Target, UPF0235 protein FFONT_0032 from Fervidicoccus: MPGKNGVAKSSIQIGNGFVDLIIYVKPKSKDTGIISERGELIFHSTQPPERGKVNASLIKFLSKLTGISSNKIEINRGEKDRVKTVRIYCDDPEKIVGLFAEYLSRE

Starting binder, a nanobody: QVQLAETGGGLVQPGGARTLSCAASESISSFFILGWYRQAPGKPRELVAEISQKGRTNYGDSLKGRFTISRDNAANTVNLQMNNLAPEDTALYYCNAWGVKGLQKLDYWGQGTQVTVSS

Here is the predicted structure of the unmutated complex.
Amino acid sequence: MPGKNGVAKSSIQIGNGFVDLIIYVKPKSKDTGIISERGELIFHSTQPPERGKVNASLIKFLSKLTGISSNKIEINRGEKDRVKTVRIYCDDPEKIVGLFAEYLSRE
Amino acid sequence: QVQLAETGGGLVQPGGARTLSCAASESISSFFILGWYRQAPGKPRELVAEISQKGRTNYGDSLKGRFTISRDNAANTVNLQMNNLAPEDTALYYCNAWGVKGLQKLDYWGQGTQVTVSS
Repeated sequence: MPGKNGVAKSSIQIGNGFVDLIIYVKPKSKDTGIISERGELIFHSTQPPERGKVNASLIKFLSKLTGISSNKIEINRGEKDRVKTVRIYCDDPEKIVGLFAEYLSRE
Repeated sequence: QVQLAETGGGLVQPGGARTLSCAASESISSFFILGWYRQAPGKPRELVAEISQKGRTNYGDSLKGRFTISRDNAANTVNLQMNNLAPEDTALYYCNAWGVKGLQKLDYWGQGTQVTVSS
């Protein structure tokens, strides 16, 4: 069964001063954006798979979506290359999660 | 604590329609995502429909067009209209309210209401 469009709630975590995201990355896509699929967050990037280019694209996208400066967005590698743990340092995690919930609820 | 109470379940004939309603003990506008899930015996729980604060909706595969989620802020309910029901729609249907308040992730579930479509 192809993936569901529902918000991947378990991939979004909050703490004091930050929001953490667990995101799978998919390079060489037609568009740049994040979708929820089968309970997972997937970042599509037009950038090639070369290390650093997809990560830079992800940071730039998240900065634009949240209004958070790029230097407050960190990508920590997961145990598998295709999975990233992203930390967004922010004053108001509730607001940031709300922005994500609305964005992910787009068709 | 937020309580969610589902109503509207029961036995229905194939091809029939039914509206499920979920009443919340606190304002539904406080949550980022409201939704309906279902679980049939021996199967994992699956998304049926969800709706955001701004009214954007998502549906489980092959359910869009037959099922419609809506919310009524005045009645403080989230509703699921189900049309053209079939035996494979037989399941326990759960209401869910998800969001964040302060530093707390909120994830409330109702006890479920059974929908049974006769075979």

Residues are numbered sequentially along each chain, not by an antibody scheme. At the starting site, the binder's Y37, E50 and N96 make polar contacts with target K9, while CDR2 meets target E102, S105 and R106. F32 in CDR1 lies on the helix bearing target E94 and V97, and CDR3 reaches from there to target I12 and I14.

Every structure and binding outcome here is computed, not measured. Each design is compared with the parent sequence, the best so far. Residues belong to the binder unless marked as the target's.

## Design 1

Problem: What do G102S, L103Y and K105N do in CDR3?

Solution: Predicted binding is greatly reduced. In the parent, G102's backbone hydrogen-bonds to target E94, L103 touches target N16, and K105 bonds to the backbone of target K9 and I12. The variant cannot be placed reliably, so the cause is unclear.

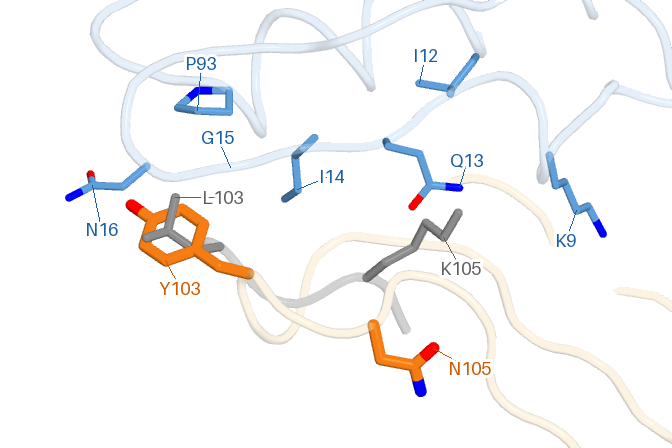
L103Y and K105N near target K9, I12 and N16, with old side chains gray, new ones orange and target residues blue. Throughout, dashed lines are the polar contacts of just the one model drawn; the discussion ignores those that don't recur across predictions.

## Design 2

Problem: How does N58S in CDR2 fare with V100T in CDR3?

Solution: The pair is predicted to be harmful. Position 58 trades its hydrogen bond to target N5's backbone for one with target R106. T100 bonds to target E94 but loses valine's contact with target V97, and that nonpolar packing may be worth more.

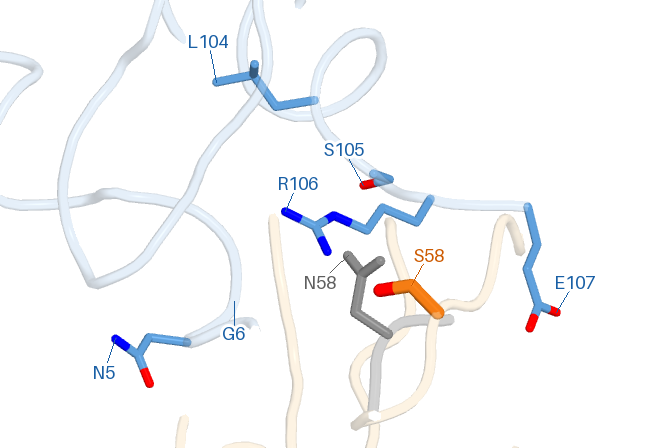
N58S near target N5 and R106.

## Design 3

Problem: What follows from N58Y in CDR2 and G102N in CDR3?

Solution: Predicted binding falls sharply. Y58 leaves target N5 to hydrogen-bond with the backbone of target G3 and K4, and N102 keeps the bond to target E94. However, F32 loses target E94 and I33 loses target K9, suggesting looser seating of CDR1.

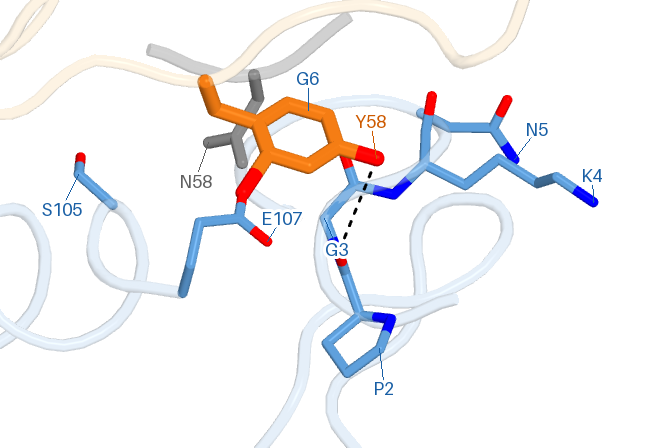
N58Y near target G3, K4 and E107.

## Design 4

Problem: What happens with E50R in CDR2 and G102N in CDR3?

Solution: They are predicted to be very harmful, and no dependable pose emerges. E50 forms a salt bridge with target K9 and bonds to target V7's backbone. Arginine would plausibly repel the lysine, though G102N may contribute too.

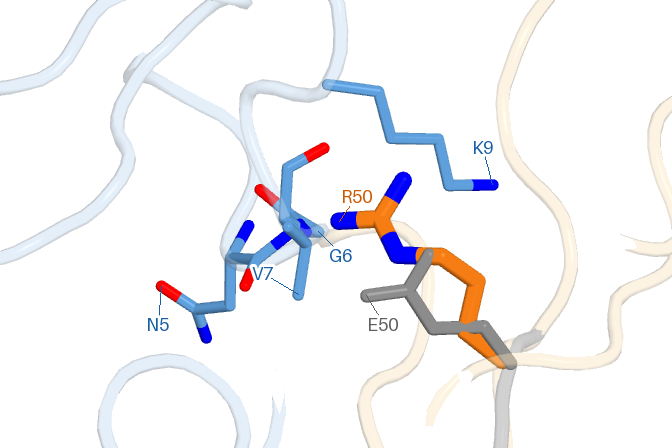
E50R laid onto the parent's pose near target V7 and K9.

## Design 5

Problem: How do F32K, S52P and K101N, one in each CDR, affect binding?

Solution: Predicted binding is much reduced, with the pose left uncertain. F32 covers target V97, G98 and A101, a nonpolar surface ill suited to a charge. Proline cannot supply S52's hydrogen bond to target E102. K101 only grazes target E94, so it seems the least likely cause.

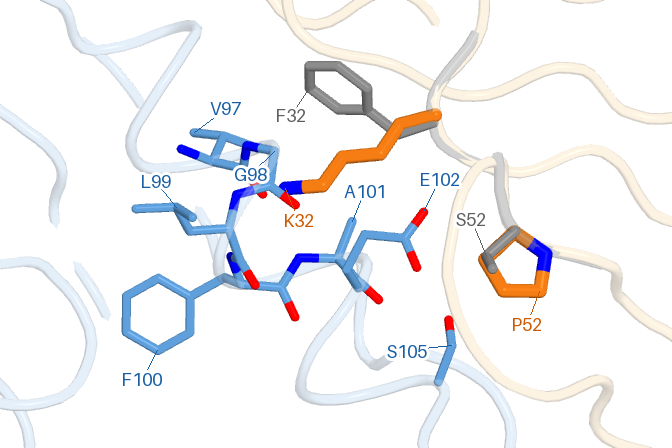
F32K and S52P laid onto the parent's pose near target V97, A101 and E102.

## Design 6

Problem: What do R56Y and N58H do in CDR2?

Solution: Together they are predicted to be strongly harmful. Y56 keeps arginine's neighbors but loses its salt bridge to target E102, and H58 shifts from target N5 to G6. The backbone bonds from Q53 and K54 to target E102 vanish, and K54 nears the like-charged target R106. The loop probably loses its anchor.

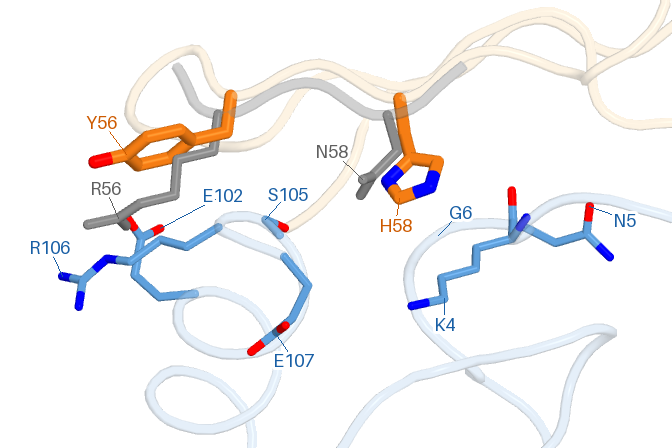
R56Y and N58H near target G6, E102 and R106.

## Design 7

Problem: How do K54Q and R56H in CDR2 fare with L103I in CDR3?

Solution: Predicted binding is improved, and this becomes the parent sequence. Q54 keeps the backbone bond to target E102, and H56 stays against target S105 and R106. I103 adds target G15 to leucine's contact with target N16. The salt bridge at 56 and N58's hold on target N5 both go, so neither appears essential. Less positive charge near target R106 may help, but no replacement is tested alone.

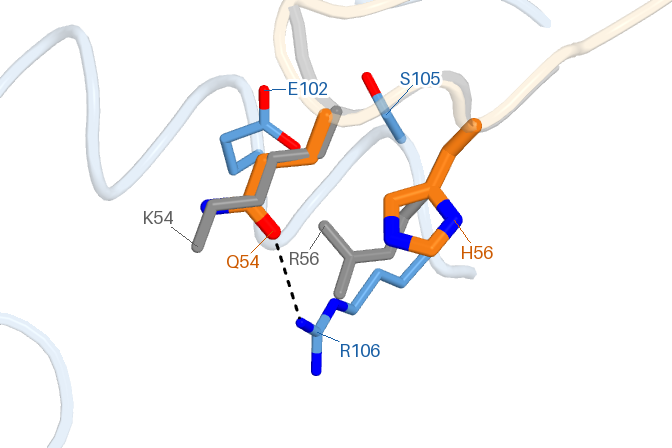
K54Q and R56H near target E102, S105 and R106.

## Design 8

Problem: What follows from E50V, H56K and Y59S in CDR2?

Solution: Predicted binding is reduced. V50 loses glutamate's contacts with target G6 and V7, while I33 and Y37 let go of target K9. New salt bridges, from K56 to target E102 and D107 to target K9, apparently do not compensate. Position 59 has no lasting contact either way.

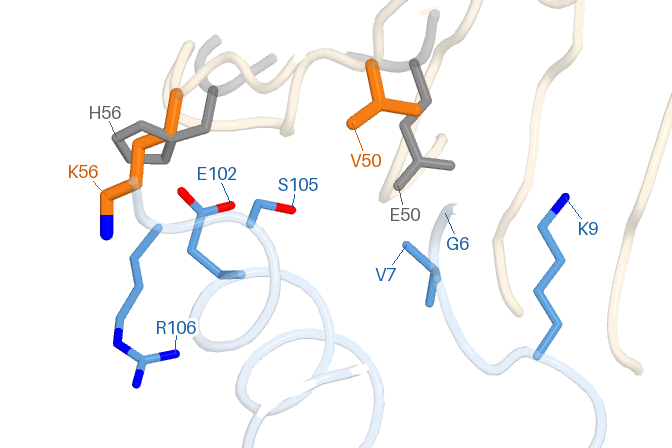
E50V and H56K near target V7, K9 and E102.

## Design 9

Problem: What happens with F32P in CDR1 and N96A and G102N in CDR3?

Solution: The set is predicted to be very harmful and yields no trustworthy pose. Proline lacks the broad ring that F32 lays on the target helix, and alanine cannot make N96's hydrogen bond to target K9. Either loss, or the missing glycine, could matter.

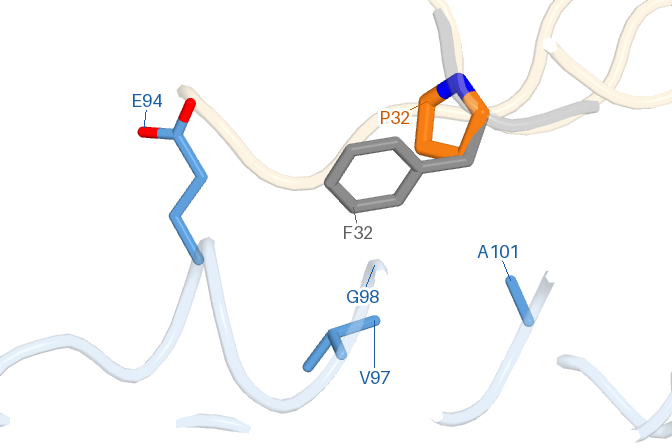
F32P laid onto the parent's pose near target E94, V97 and G98.

## Design 10

Problem: How do N96E, W98Y and V100I affect CDR3?

Solution: Predicted binding drops steeply, and the complex cannot be modelled confidently. In the parent, N96 and W98 meet target K9, W98 and V100 share target V97, and V100 reaches target I14. Glutamate might seem to suit the lysine, and the other changes are conservative, so the contacts leave this unexplained.

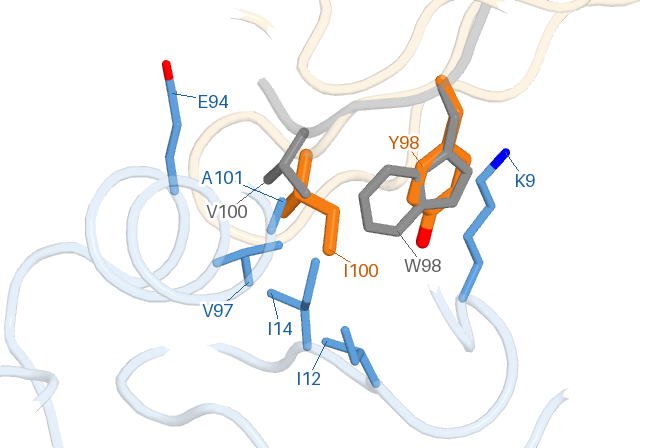
W98Y and V100I laid onto the parent's pose near target K9, I14 and V97.

## Design 11

Problem: What do I103W and K105M do in CDR3?

Solution: They are predicted to be helpful, and both enter the parent sequence. Where isoleucine touches target G15 and N16, tryptophan spreads across target I14, G17, F18, C90, D91 and P93. M105 exchanges lysine's hydrogen bonds for contact with target I14, and W98 gains target I12. Burying this largely nonpolar patch probably explains the pair's gain.

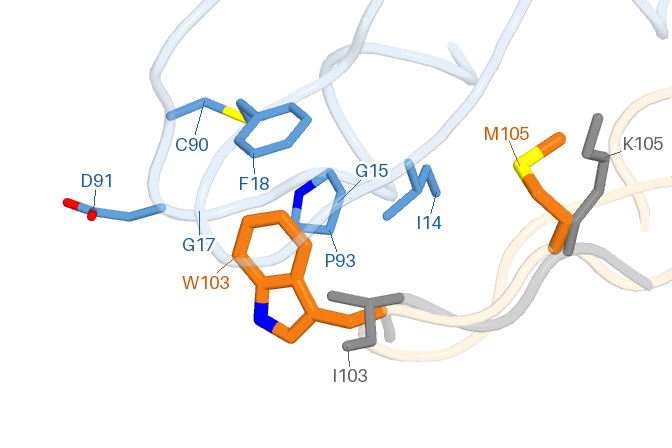
I103W and K105M near target I14, F18, C90 and P93.

## Design 12

Problem: How do N96R and M105A fare in CDR3?

Solution: Predicted binding is greatly reduced, with no reliable pose. Arginine would put a bulky positive group where N96 bonds to target K9, and alanine is probably too short to replace methionine against target I14.

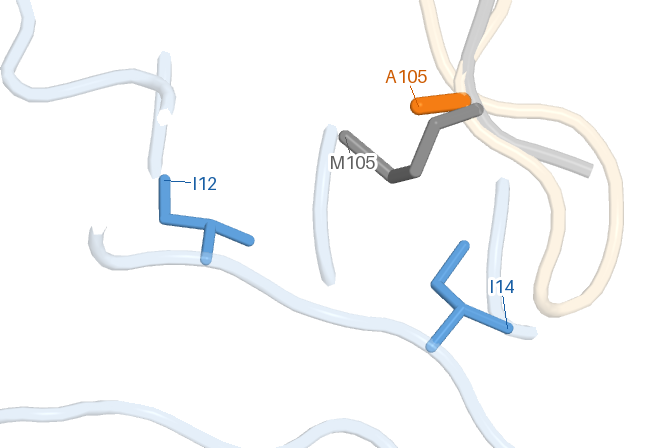
M105A laid onto the parent's pose near target I12 and I14.

## Design 13

Problem: What follows from S52T and N58I in CDR2 with K101I in CDR3?

Solution: These replacements are predicted to be strongly harmful. T52 keeps the bond to target E102, I58 firms up a faint contact with target S105, and I101 loses a faint one with target E94. Elsewhere, G102's bond to target E94 and E50's contact with target G6 disappear. These indirect losses may contribute, but the size of the drop is hard to explain.

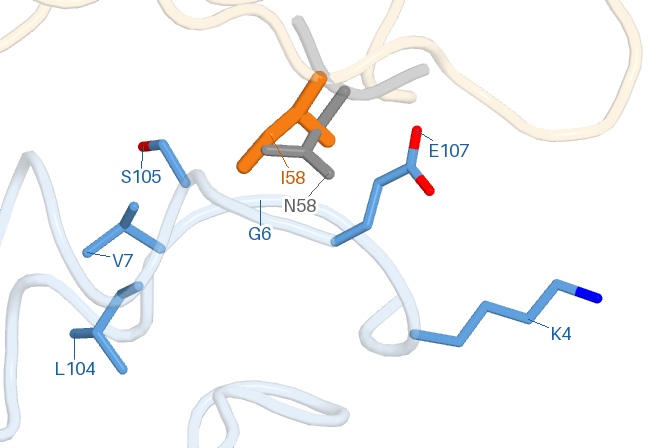
N58I near target G6, S105 and E107.

## Design 14

Problem: What happens with F32T and I33L in CDR1 and T57Y in CDR2?

Solution: Predicted binding is reduced. L33 keeps isoleucine's contacts with target V7, K9 and A101, and Y57 merely brushes target S105. T32 only skims the helix that phenylalanine covers, and G102 loses its bond to target E94. The missing ring is a likely cause.

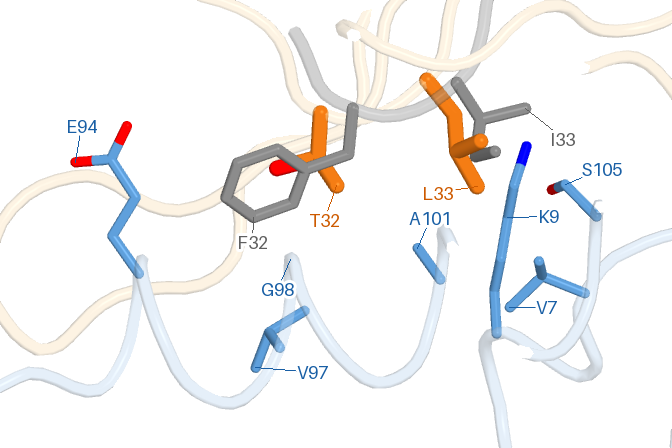
F32T and I33L near target V7, K9, V97 and A101.

## Design 15

Problem: How do Q54Y and N58H affect CDR2?

Solution: The pair is predicted to be harmful. H58 settles against target S105, which asparagine only grazes. Y54 still touches target E102, but the backbone bonds from positions 53 and 54 to that glutamate are gone. As in design 6, which also carries N58H, their loss accompanies a decline.

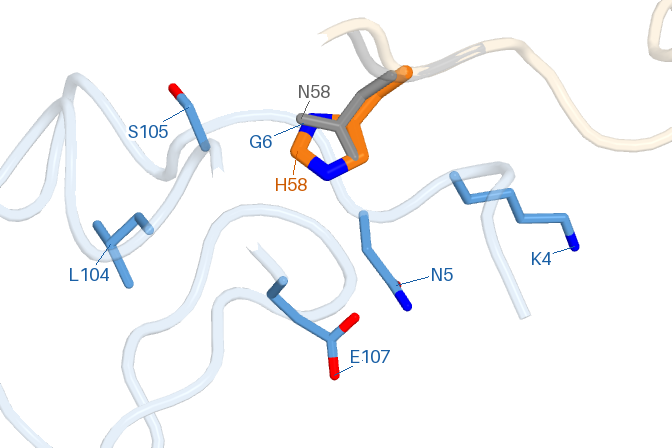
N58H near target G6, S105 and E107.

## Design 16

Problem: What do F32Y in CDR1 and E50T and H56E in CDR2 do?

Solution: Predicted binding is much reduced, and the pose is unresolved. H56 hydrogen-bonds to target E102 in this parent, so a glutamate there could be repelled. Threonine may fall short of E50's bond to target V7, and Y32 adds a hydroxyl near target V97.

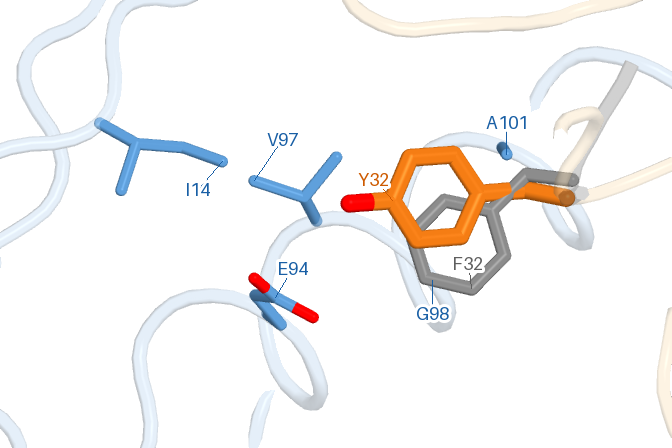
F32Y near target E94, V97 and G98.

## Design 17

Problem: How does N58S in CDR2 fare with W103T and M105L in CDR3?

Solution: Predicted binding is reduced. S58, like asparagine, makes only glancing contacts, and L105 keeps target I14 while adding target Q13. T103 touches just target G15, so vacating the tryptophan's patch is the likeliest cost.

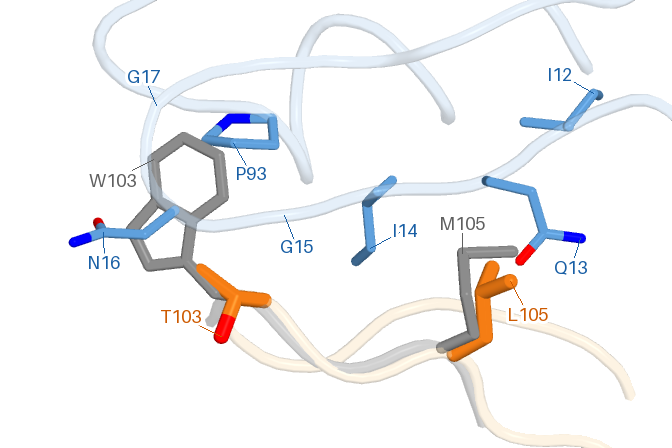
W103T and M105L near target I14, G15 and P93.

## Design 18

Problem: What follows from S52T and H56R in CDR2 with W103L in CDR3?

Solution: The combination is predicted to be very harmful. T52 keeps its bond to target E102, and R56 restores the salt bridge there. L103 retreats to target G15 and N16, while W98 loses target I12. This again suggests that tryptophan's reach matters, although S52T also appears in the steep decline of design 13.

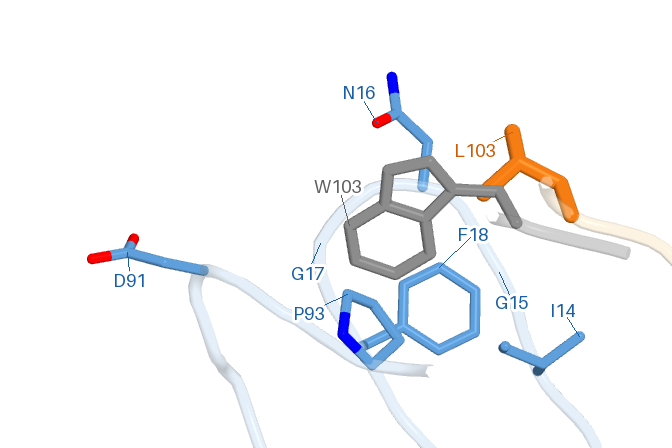
W103L near target G15, N16, F18 and P93.

## Design 19

Problem: What happens with T57S in CDR2 and G102Y in CDR3?

Solution: Predicted binding is reduced. Position 57 stays clear of the target. Y102 loses glycine's backbone bond to target E94 and finds no stable contact, while W103 slips off target G17, F18 and C90. Glycine may permit the loop shape that seats the tryptophan.

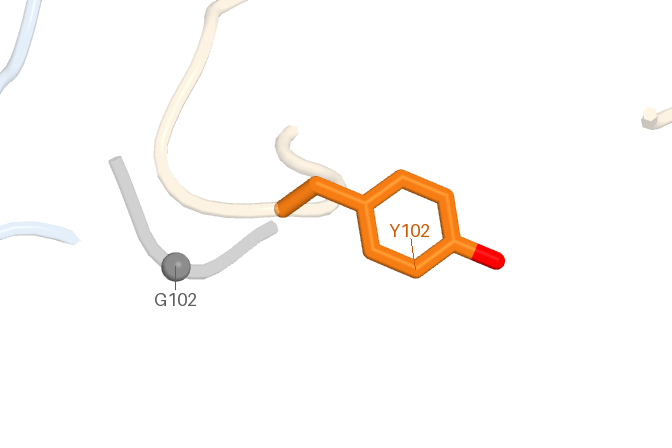
G102Y, with the old binder laid onto the new pose and no target residue close enough to draw.

## What the predictions favor

Design 11 is the overall best, with a confidently modelled interface and predicted binding greatly improved over the start. It carries K54Q, R56H, L103W and K105M.

Final sequence: QVQLAETGGGLVQPGGARTLSCAASESISSFFILGWYRQAPGKPRELVAEISQQGHTNYGDSLKGRFTISRDNAANTVNLQMNNLAPEDTALYYCNAWGVKGWQMLDYWGQGTQVTVSS

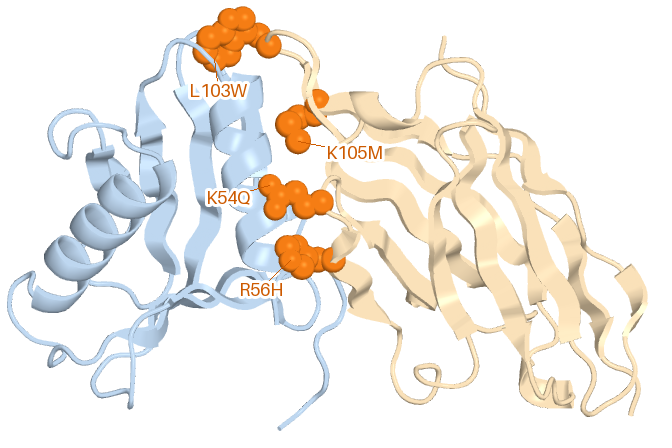
The final complex, with the target pale blue, the binder pale orange and side chains that differ from the start as orange spheres.

The predictions favor broad nonpolar cover: tryptophan at 103 on the patch around target I14, F18 and P93, methionine at 105 beside it, and F32, W98 and V100 around target V97. Glycine at 102 suits the backbone bond to target E94, and every design replacing it does worse.

They also favor polar anchors. Y37 and N96 hydrogen-bond to target K9, and E50 to target V7's backbone. Target E102 is held by the small hydroxyl of S52, by H56, and by the backbone of Q53 and Q54.

Changes to avoid include positive charge at 50 or 96, negative charge at 56, smaller side chains at 32 or 103, and anything that breaks the backbone bonds to target E102. No design replacing N58 improves predicted binding, and an added salt bridge is no guarantee of a gain. Because replacements always come in groups, these preferences for single positions remain inferences.